Minibinder variants against Altered inheritance of mitochondria protein 41

The target is Altered inheritance of mitochondria protein 41 from Sporidiobolaceae.

Target sequence: MYSLRALQLALRLTGRLYSTTPPPHPLVASLRASLKQSMLARTPDRTAVIKSILADIQTAAHAASTAPSPLKTLASAITKRLDAAQTFRSSTPPRTDLAEQYEREAEVLREFVPSKGAQLSREELDKVVKELFEENEIKKAVGKDVGRIISLVKERVGERAESKDVAEAVRTMELP

Starting binder: MTLEEVEREMRELLREPEEDLEDAERFLDGEEAEEFEEELEEQVEEEFEEYERIYEELAREEQ

In silico complex, binder last:
Amino acid sequence: MYSLRALQLALRLTGRLYSTTPPPHPLVASLRASLKQSMLARTPDRTAVIKSILADIQTAAHAASTAPSPLKTLASAITKRLDAAQTFRSSTPPRTDLAEQYEREAEVLREFVPSKGAQLSREELDKVVKELFEENEIKKAVGKDVGRIISLVKERVGERAESKDVAEAVRTMELP
Amino acid sequence: MTLEEVEREMRELLREPEEDLEDAERFLDGEEAEEFEEELEEQVEEEFEEYERIYEELAREEQ
């Protein structure tokens, strides 16, 4: 007969042995690890910035069903700080002290931007090409359309695809 | 460094952890927050003991 105390402990441990929550977004996990580190290191300015972005991400998660991703929230936070810095530099009189503060905060946030640009897969690139064909009412790029569509694809995807891959995708695409 | 300055630093060491523990509860998961609390308590205890040694040395020298 198992003791009552052992049964009660086993029931409590069952709740702890299972994580019923999905793992956090990798960005959120990185921010939490850095928050812990910055608090132990006694870096209050850095800690405040990390708390701010975590709060923004939490607030966005409670918004309507179209809430932005954590990465989009991070990018917005960086842009807002850089825009504020420019505003303070252009004020009368200039507030260089505040501008520099916002620039330093943006630099902290940039540490969390993924350093590897995600290259588009061939399937993702083909999806972009297909969308541009449909928008331009063509089924196959021939003649002058090849260069024109290549330019439009490059404008839409930027550095996420190499020029040779874009050109190949455009030349090989044919809608039914 | 005066005895008064040491006392002020020791009070600050005891005050600061409250805010950090609140932040840990808000932003970390329960297991992460418990680990942080243990690490913070160890750090604060070590720092507090060092200030106690300084305080006692200063008090002895003023006699």

All structures and effects of sequence changes here are computed, not measured.

Variant 1. E18M and E38R replace glutamates in the binder's first and second helices, neither in steady contact with the target. Predicted binding is about the same, so the starting binder remains the working design. The pose shifts: M18 grazes target A10, R38 finds no partner, and binder L14 and L21 reach target L7 and L11, without net benefit.

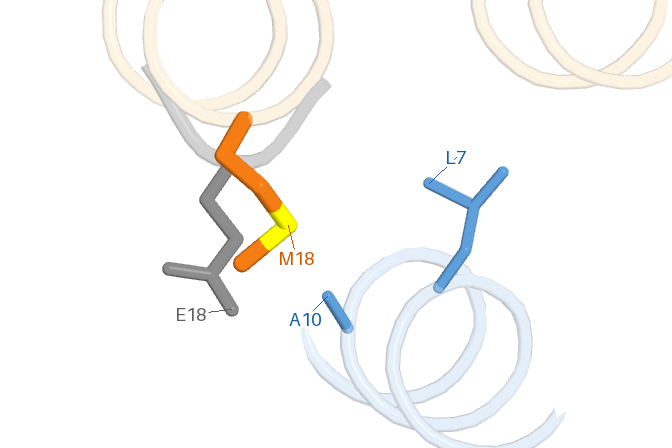
E18M near target L7 and A10, with the old side chain gray, the new one orange and target residues blue. Only one of the repeated predictions is pictured each time, with dashes for its possible hydrogen bonds; the text follows the consensus of the predictions, so the two can differ.

Variant 2. D20V, F27Y, E35R and F36E alter four contacts. D20 rests on target M39, F27 on target L35, K51, L54, A55 and Q58, and F36 on target K36, M39 and L40, while E35 pairs with target K36. When these changes are introduced, predicted binding weakens sharply. No reliable pose emerges. Charge on a greasy patch at 36 and repulsion at 35 are plausible causes.

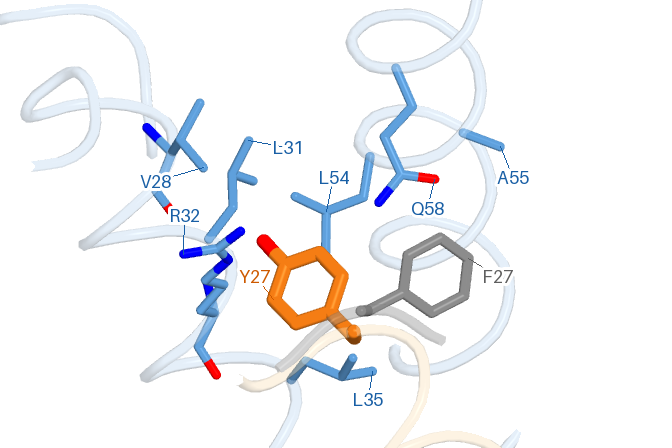
F27Y among target R32, L35, L54, A55 and Q58.

Variant 3. E16R reverses a charge paired with target R42, and L28W enlarges a loop residue touching target R32. After these changes, the binder shows a predicted loss in affinity. W28 spreads over target R32, L35, K36 and M39, but R16 meets the like-charged R42, and binder E35 loses its salt bridge in the shifted pose. The electrostatic costs probably outweigh the added packing.

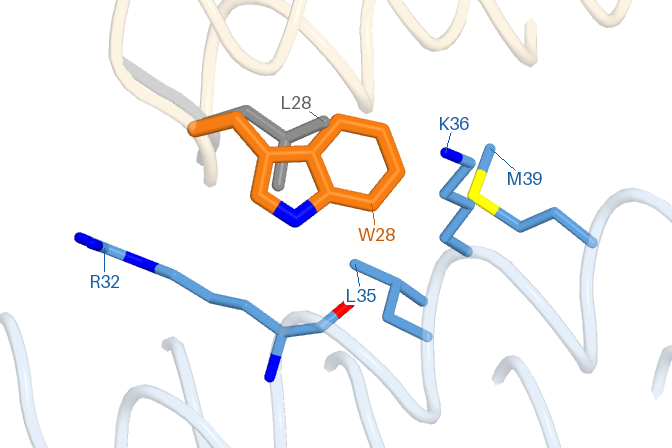
L28W beside target R32, L35, K36 and M39.

Variant 4. E35V and F36L change second-helix neighbors, one paired with target K36, the other covering target K36, M39 and L40. This variant is predicted to bind more loosely. The pose shifts and L36 keeps the same partners, but V35 can only lean on target K36. The missing salt bridge or the smaller side chain at 36 may be responsible.

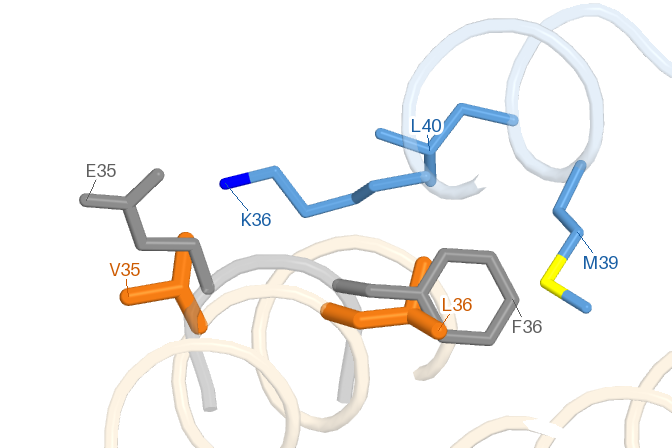
F36L and E35V beside target K36, M39 and L40.

Variant 5. L28E and F36V replace the loop leucine on target R32 and the ring over target M39 and L40. With both introduced, modelled binding is greatly weakened. The binder has no dependable placement. Valine is short and a poor helix former, and glutamate removes further nonpolar surface.

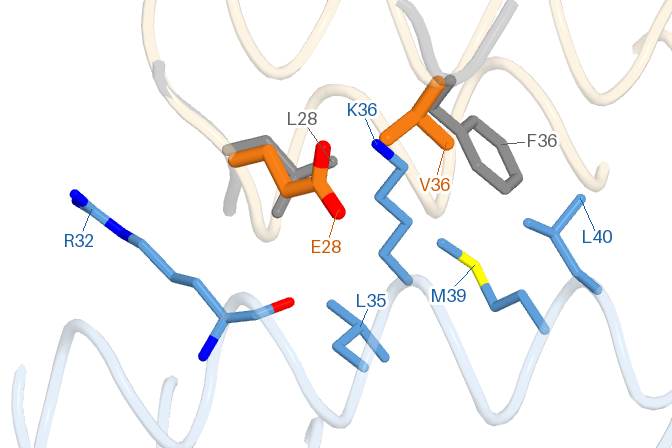
F36V and L28E near target R32, L35, K36, M39 and L40.

Variant 6. F27W enlarges the ring between target L35 and L54, and E39P replaces a second-helix residue touching target L40. A large loss in affinity is predicted. The pose is unresolved. Tryptophan may crowd the site, or proline, lacking a backbone NH, may break the helix.

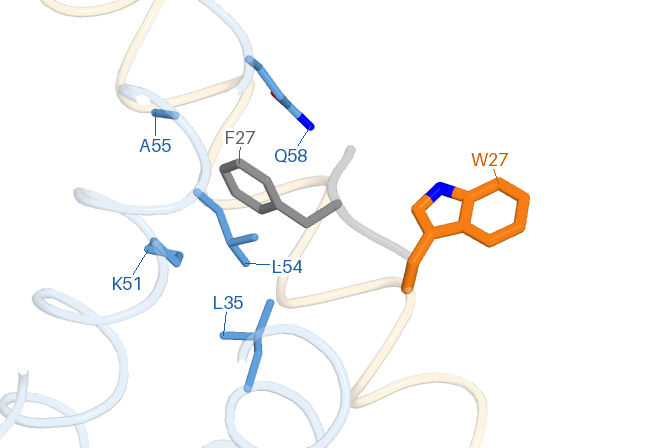
F27W among target L35, K51, L54, A55 and Q58.

Variant 7. L13Q, D23Q, F27I and F36Y alter a faint contact with target R42, a salt bridge to target K51 and both interface phenylalanines. The variant is expected to bind far more loosely. No convincing complex forms. Disturbing both aromatic contacts is a likely cause, though the four changes cannot be separated.

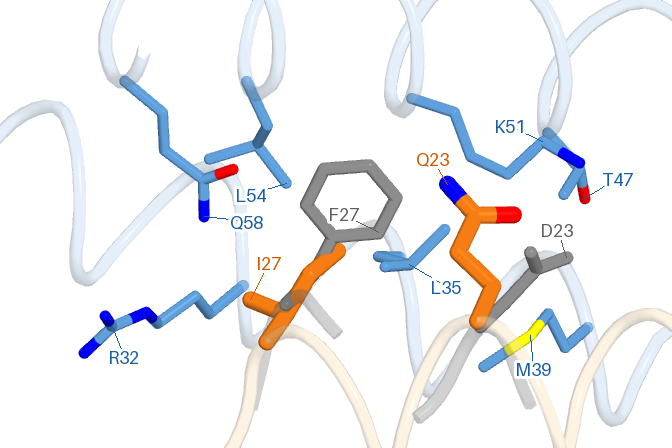
F27I and D23Q near target L35, M39, K51, L54 and Q58.

Variant 8. R26Y, F27N, E32I and E34S lie around the binder's turn. Beside the broadly packed F27, R26 brushes target A55 and Q58, E32 touches target R32, and E34 skims target R16. When they enter the working design, predicted binding falls steeply. The placement is uncertain. Small, polar asparagine seems a poor partner for the target's leucines.

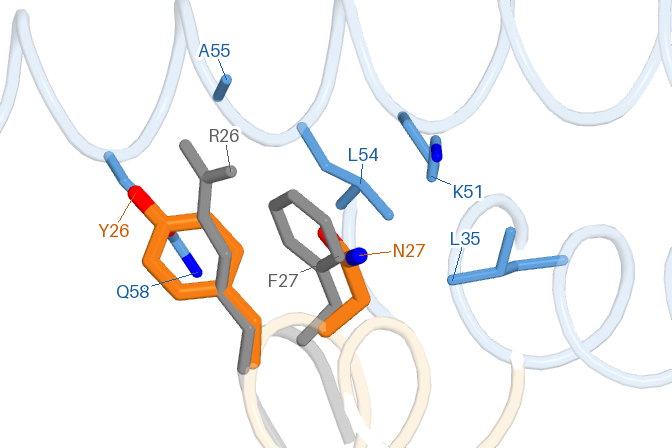
F27N and R26Y near target L35, K51, L54, A55 and Q58.

Variant 9. L13G, D23N, F27N and E47R change the leucine near target R42, the ring on target L35 and L54, and acids paired with target K51 and R42. Afterward, computed affinity is much lower. No pose can be trusted. Besides losing the ring, the binder gains a helix-loosening glycine and a charge that could repel R42.

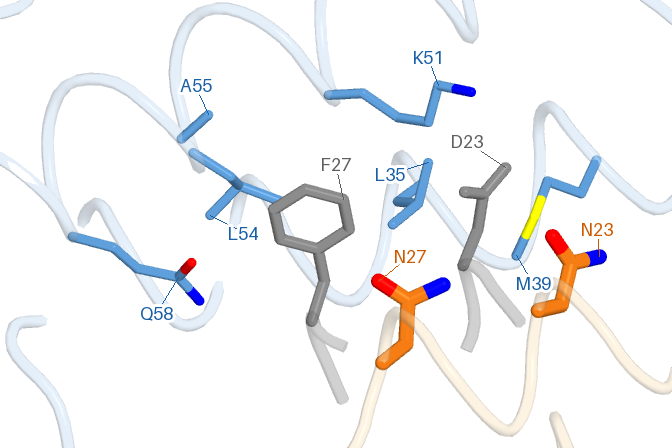
F27N and D23N near target L35, M39, K51, L54, A55 and Q58.

Variant 10. E34P and F36P replace a residue skimming target R16 and the ring on target K36, M39 and L40. This binder is predicted to hold the target far more loosely. It finds no settled pose. Two prolines probably distort the second helix while removing the ring's packing.

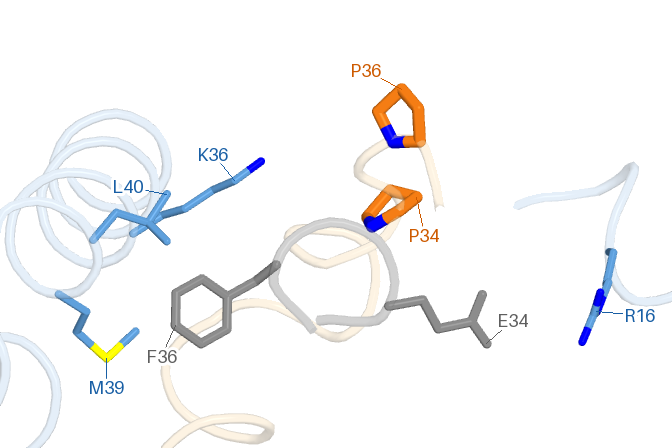
F36P and E34P near target R16, K36, M39 and L40.

Variant 11. L28Y and E34Y put rings where the binder touches target R32 and grazes target R16. With them, modelled binding is much weaker. No reliable pose is available to explain why. Bulk at 28 alone is unconvincing, since the tryptophan in variant 3 still docks.

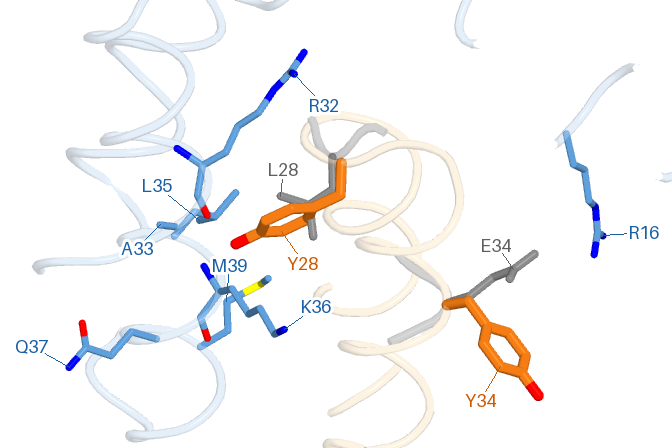
L28Y and E34Y near target R16, R32, L35, K36 and M39.

Variant 12. D20E lengthens the acid on target M39, and D23N neutralizes the one paired with target K51. The result is a predicted loss in affinity. In a shifted pose, E20 still touches M39, and N23 rests on M39 and K51 without a salt bridge. Polar groups crowding the methionine may be the problem.

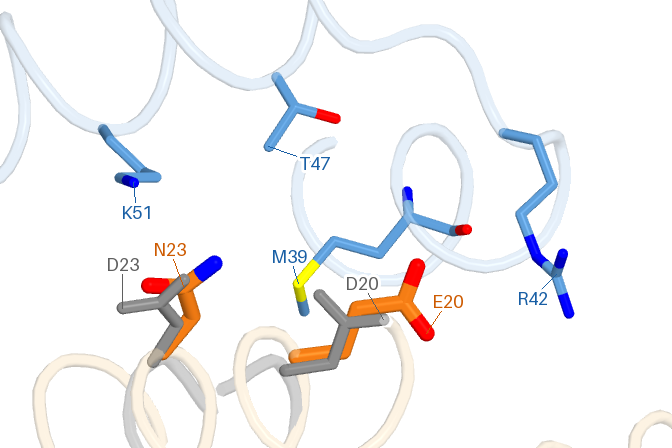
D23N and D20E near target M39, R42, T47 and K51.

Variant 13. P17A and E18M replace first-helix residues with no steady target contact. The variant is predicted to bind more tightly and becomes the working design. The pose shifts, putting A17 on target L7, M18 on target L7 and A10, and binder L14 on target Y2, S3 and L7. Since E18M with E38R gave no gain, removing proline may be what lets this helix settle against the target's N-terminal segment.

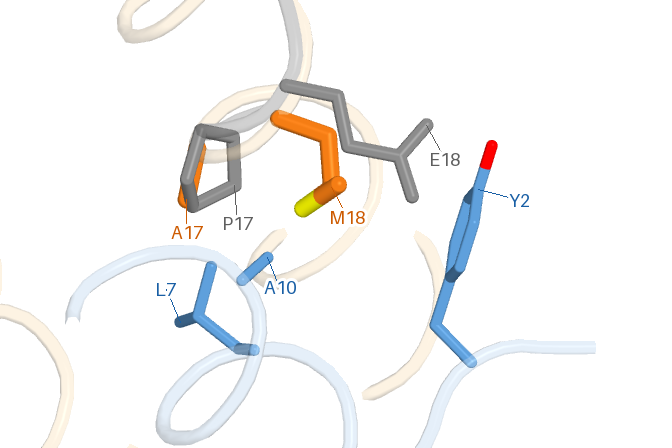
E18M and P17A beside target Y2, L7 and A10.

Variant 14. E25D shortens a residue grazing target T14, and L40F enlarges the binder leucine on target L40. When these are introduced, predicted binding weakens, and both are dropped. D25 and F40 keep those partners, but binder L14, A17 and L28 lose contact with target S3, L7 and K36, respectively. The ring may pry the surfaces apart, or aspartate may destabilize the helix.

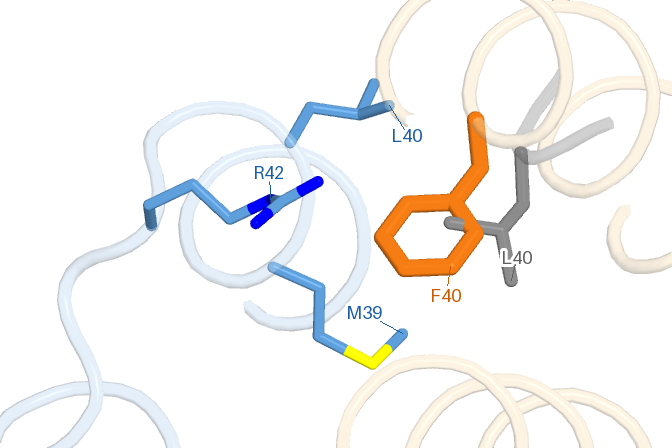
L40F beside target M39, L40 and R42.

Variant 15. D23T and L28M replace the partner of target K51 and the leucine on target R32 and K36. E31G and E34A remove acids that both brush target Y18. After these changes, the binder shows a predicted gain in affinity, and all four carry forward. T23 packs against target L35, M39 and K51, M28 against target L35 and K36, and binder E39 now pairs with K36. G31 and A34 make little or no contact. The K51 salt bridge is dispensable here, perhaps because threonine's methyl suits the nonpolar surroundings.

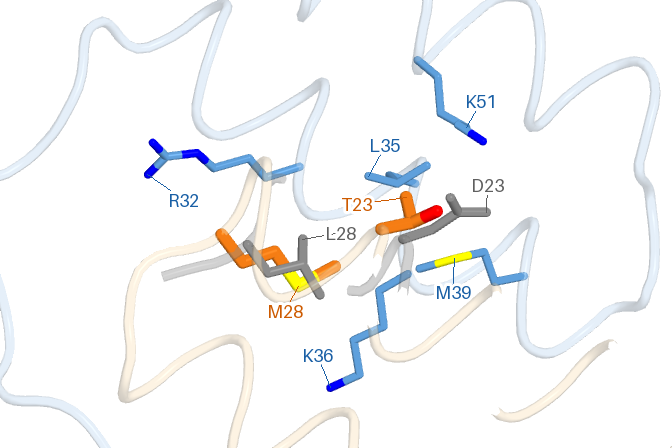
L28M and D23T near target R32, L35, K36, M39 and K51.

Variant 16. R11Q changes a residue resting on target Y2, and E37A trims one lightly touching target L11, R12 and G15. Predicted binding is tighter, and this becomes the working design. Q11 touches target M1 and hydrogen-bonds to the backbone of Y2, while A37 sits on target L11 and T14. A small nonpolar side chain plausibly lets the helices approach, though either change could supply the gain.

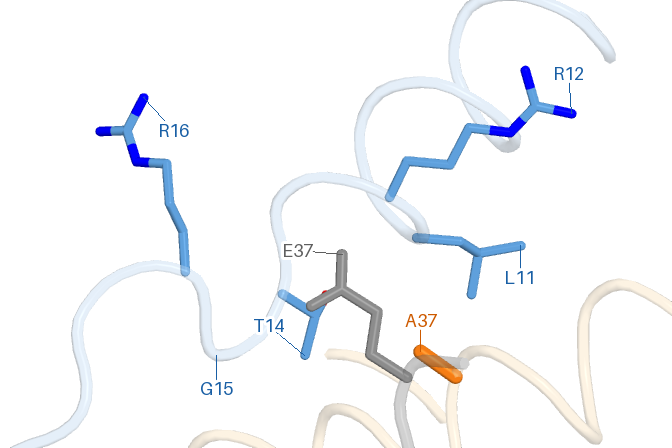
E37A near target L11, R12, T14, G15 and R16.

Variant 17. L21N replaces a leucine on target A10, L11 and T14, and E25L replaces a glutamate hydrogen-bonded to T14. With both introduced, modelled binding improves, and they are kept. N21 stays against L11 and takes over the hydrogen bond, L25 packs on T14, and binder D29 gains a hydrogen bond to target S19. Exchanging the polar and nonpolar roles may fit threonine's hydroxyl and methyl better.

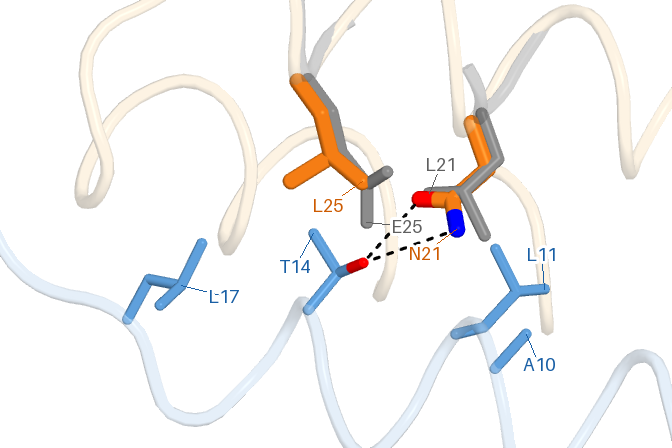
L21N and E25L near target A10, L11, T14 and L17.

The best design combines variants 13, 15, 16 and 17, has a confidently modelled interface and is predicted to bind far better than the start.

Final binder: MTLEEVEREMQELLREAMEDNETALRFMDGGEAAEFAEELEEQVEEEFEEYERIYEELAREEQ

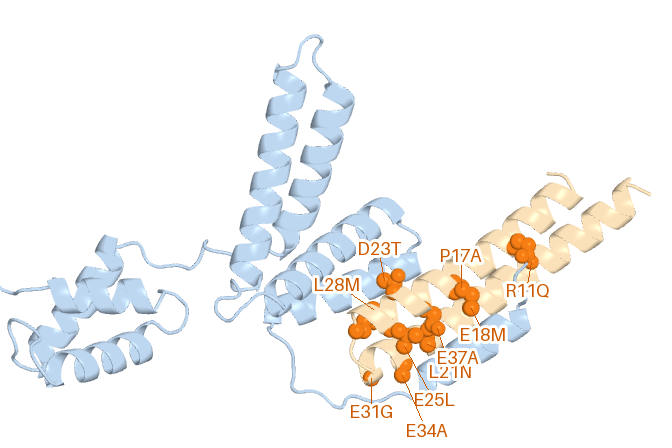
The final complex, with the target pale blue, the binder pale orange and side chains that differ from the start as orange spheres.

The predictions favor covering two target surfaces. On the first, binder F27 lies against target L35, L54 and their neighbors, and binder F36 against target K36, M39 and L40, supported by binder T23, M28 and L40. Every variant replacing either phenylalanine fares worse, though always alongside other changes. On the second, the target's N-terminal segment, the predictions favor nonpolar residues at binder positions 14, 17, 18, 25, 44 and 48, alanine at 37, and hydrogen-bonding amides at 11 and 21.

Around these patches, acids complement the target's positive charges: binder E16 and E47 with R42, E32 with R32, E39 with K36, and E41 and E45 with R12. The predictions discourage positive residues facing those charges, prolines within the helices, and replacing either central ring with a small or polar side chain.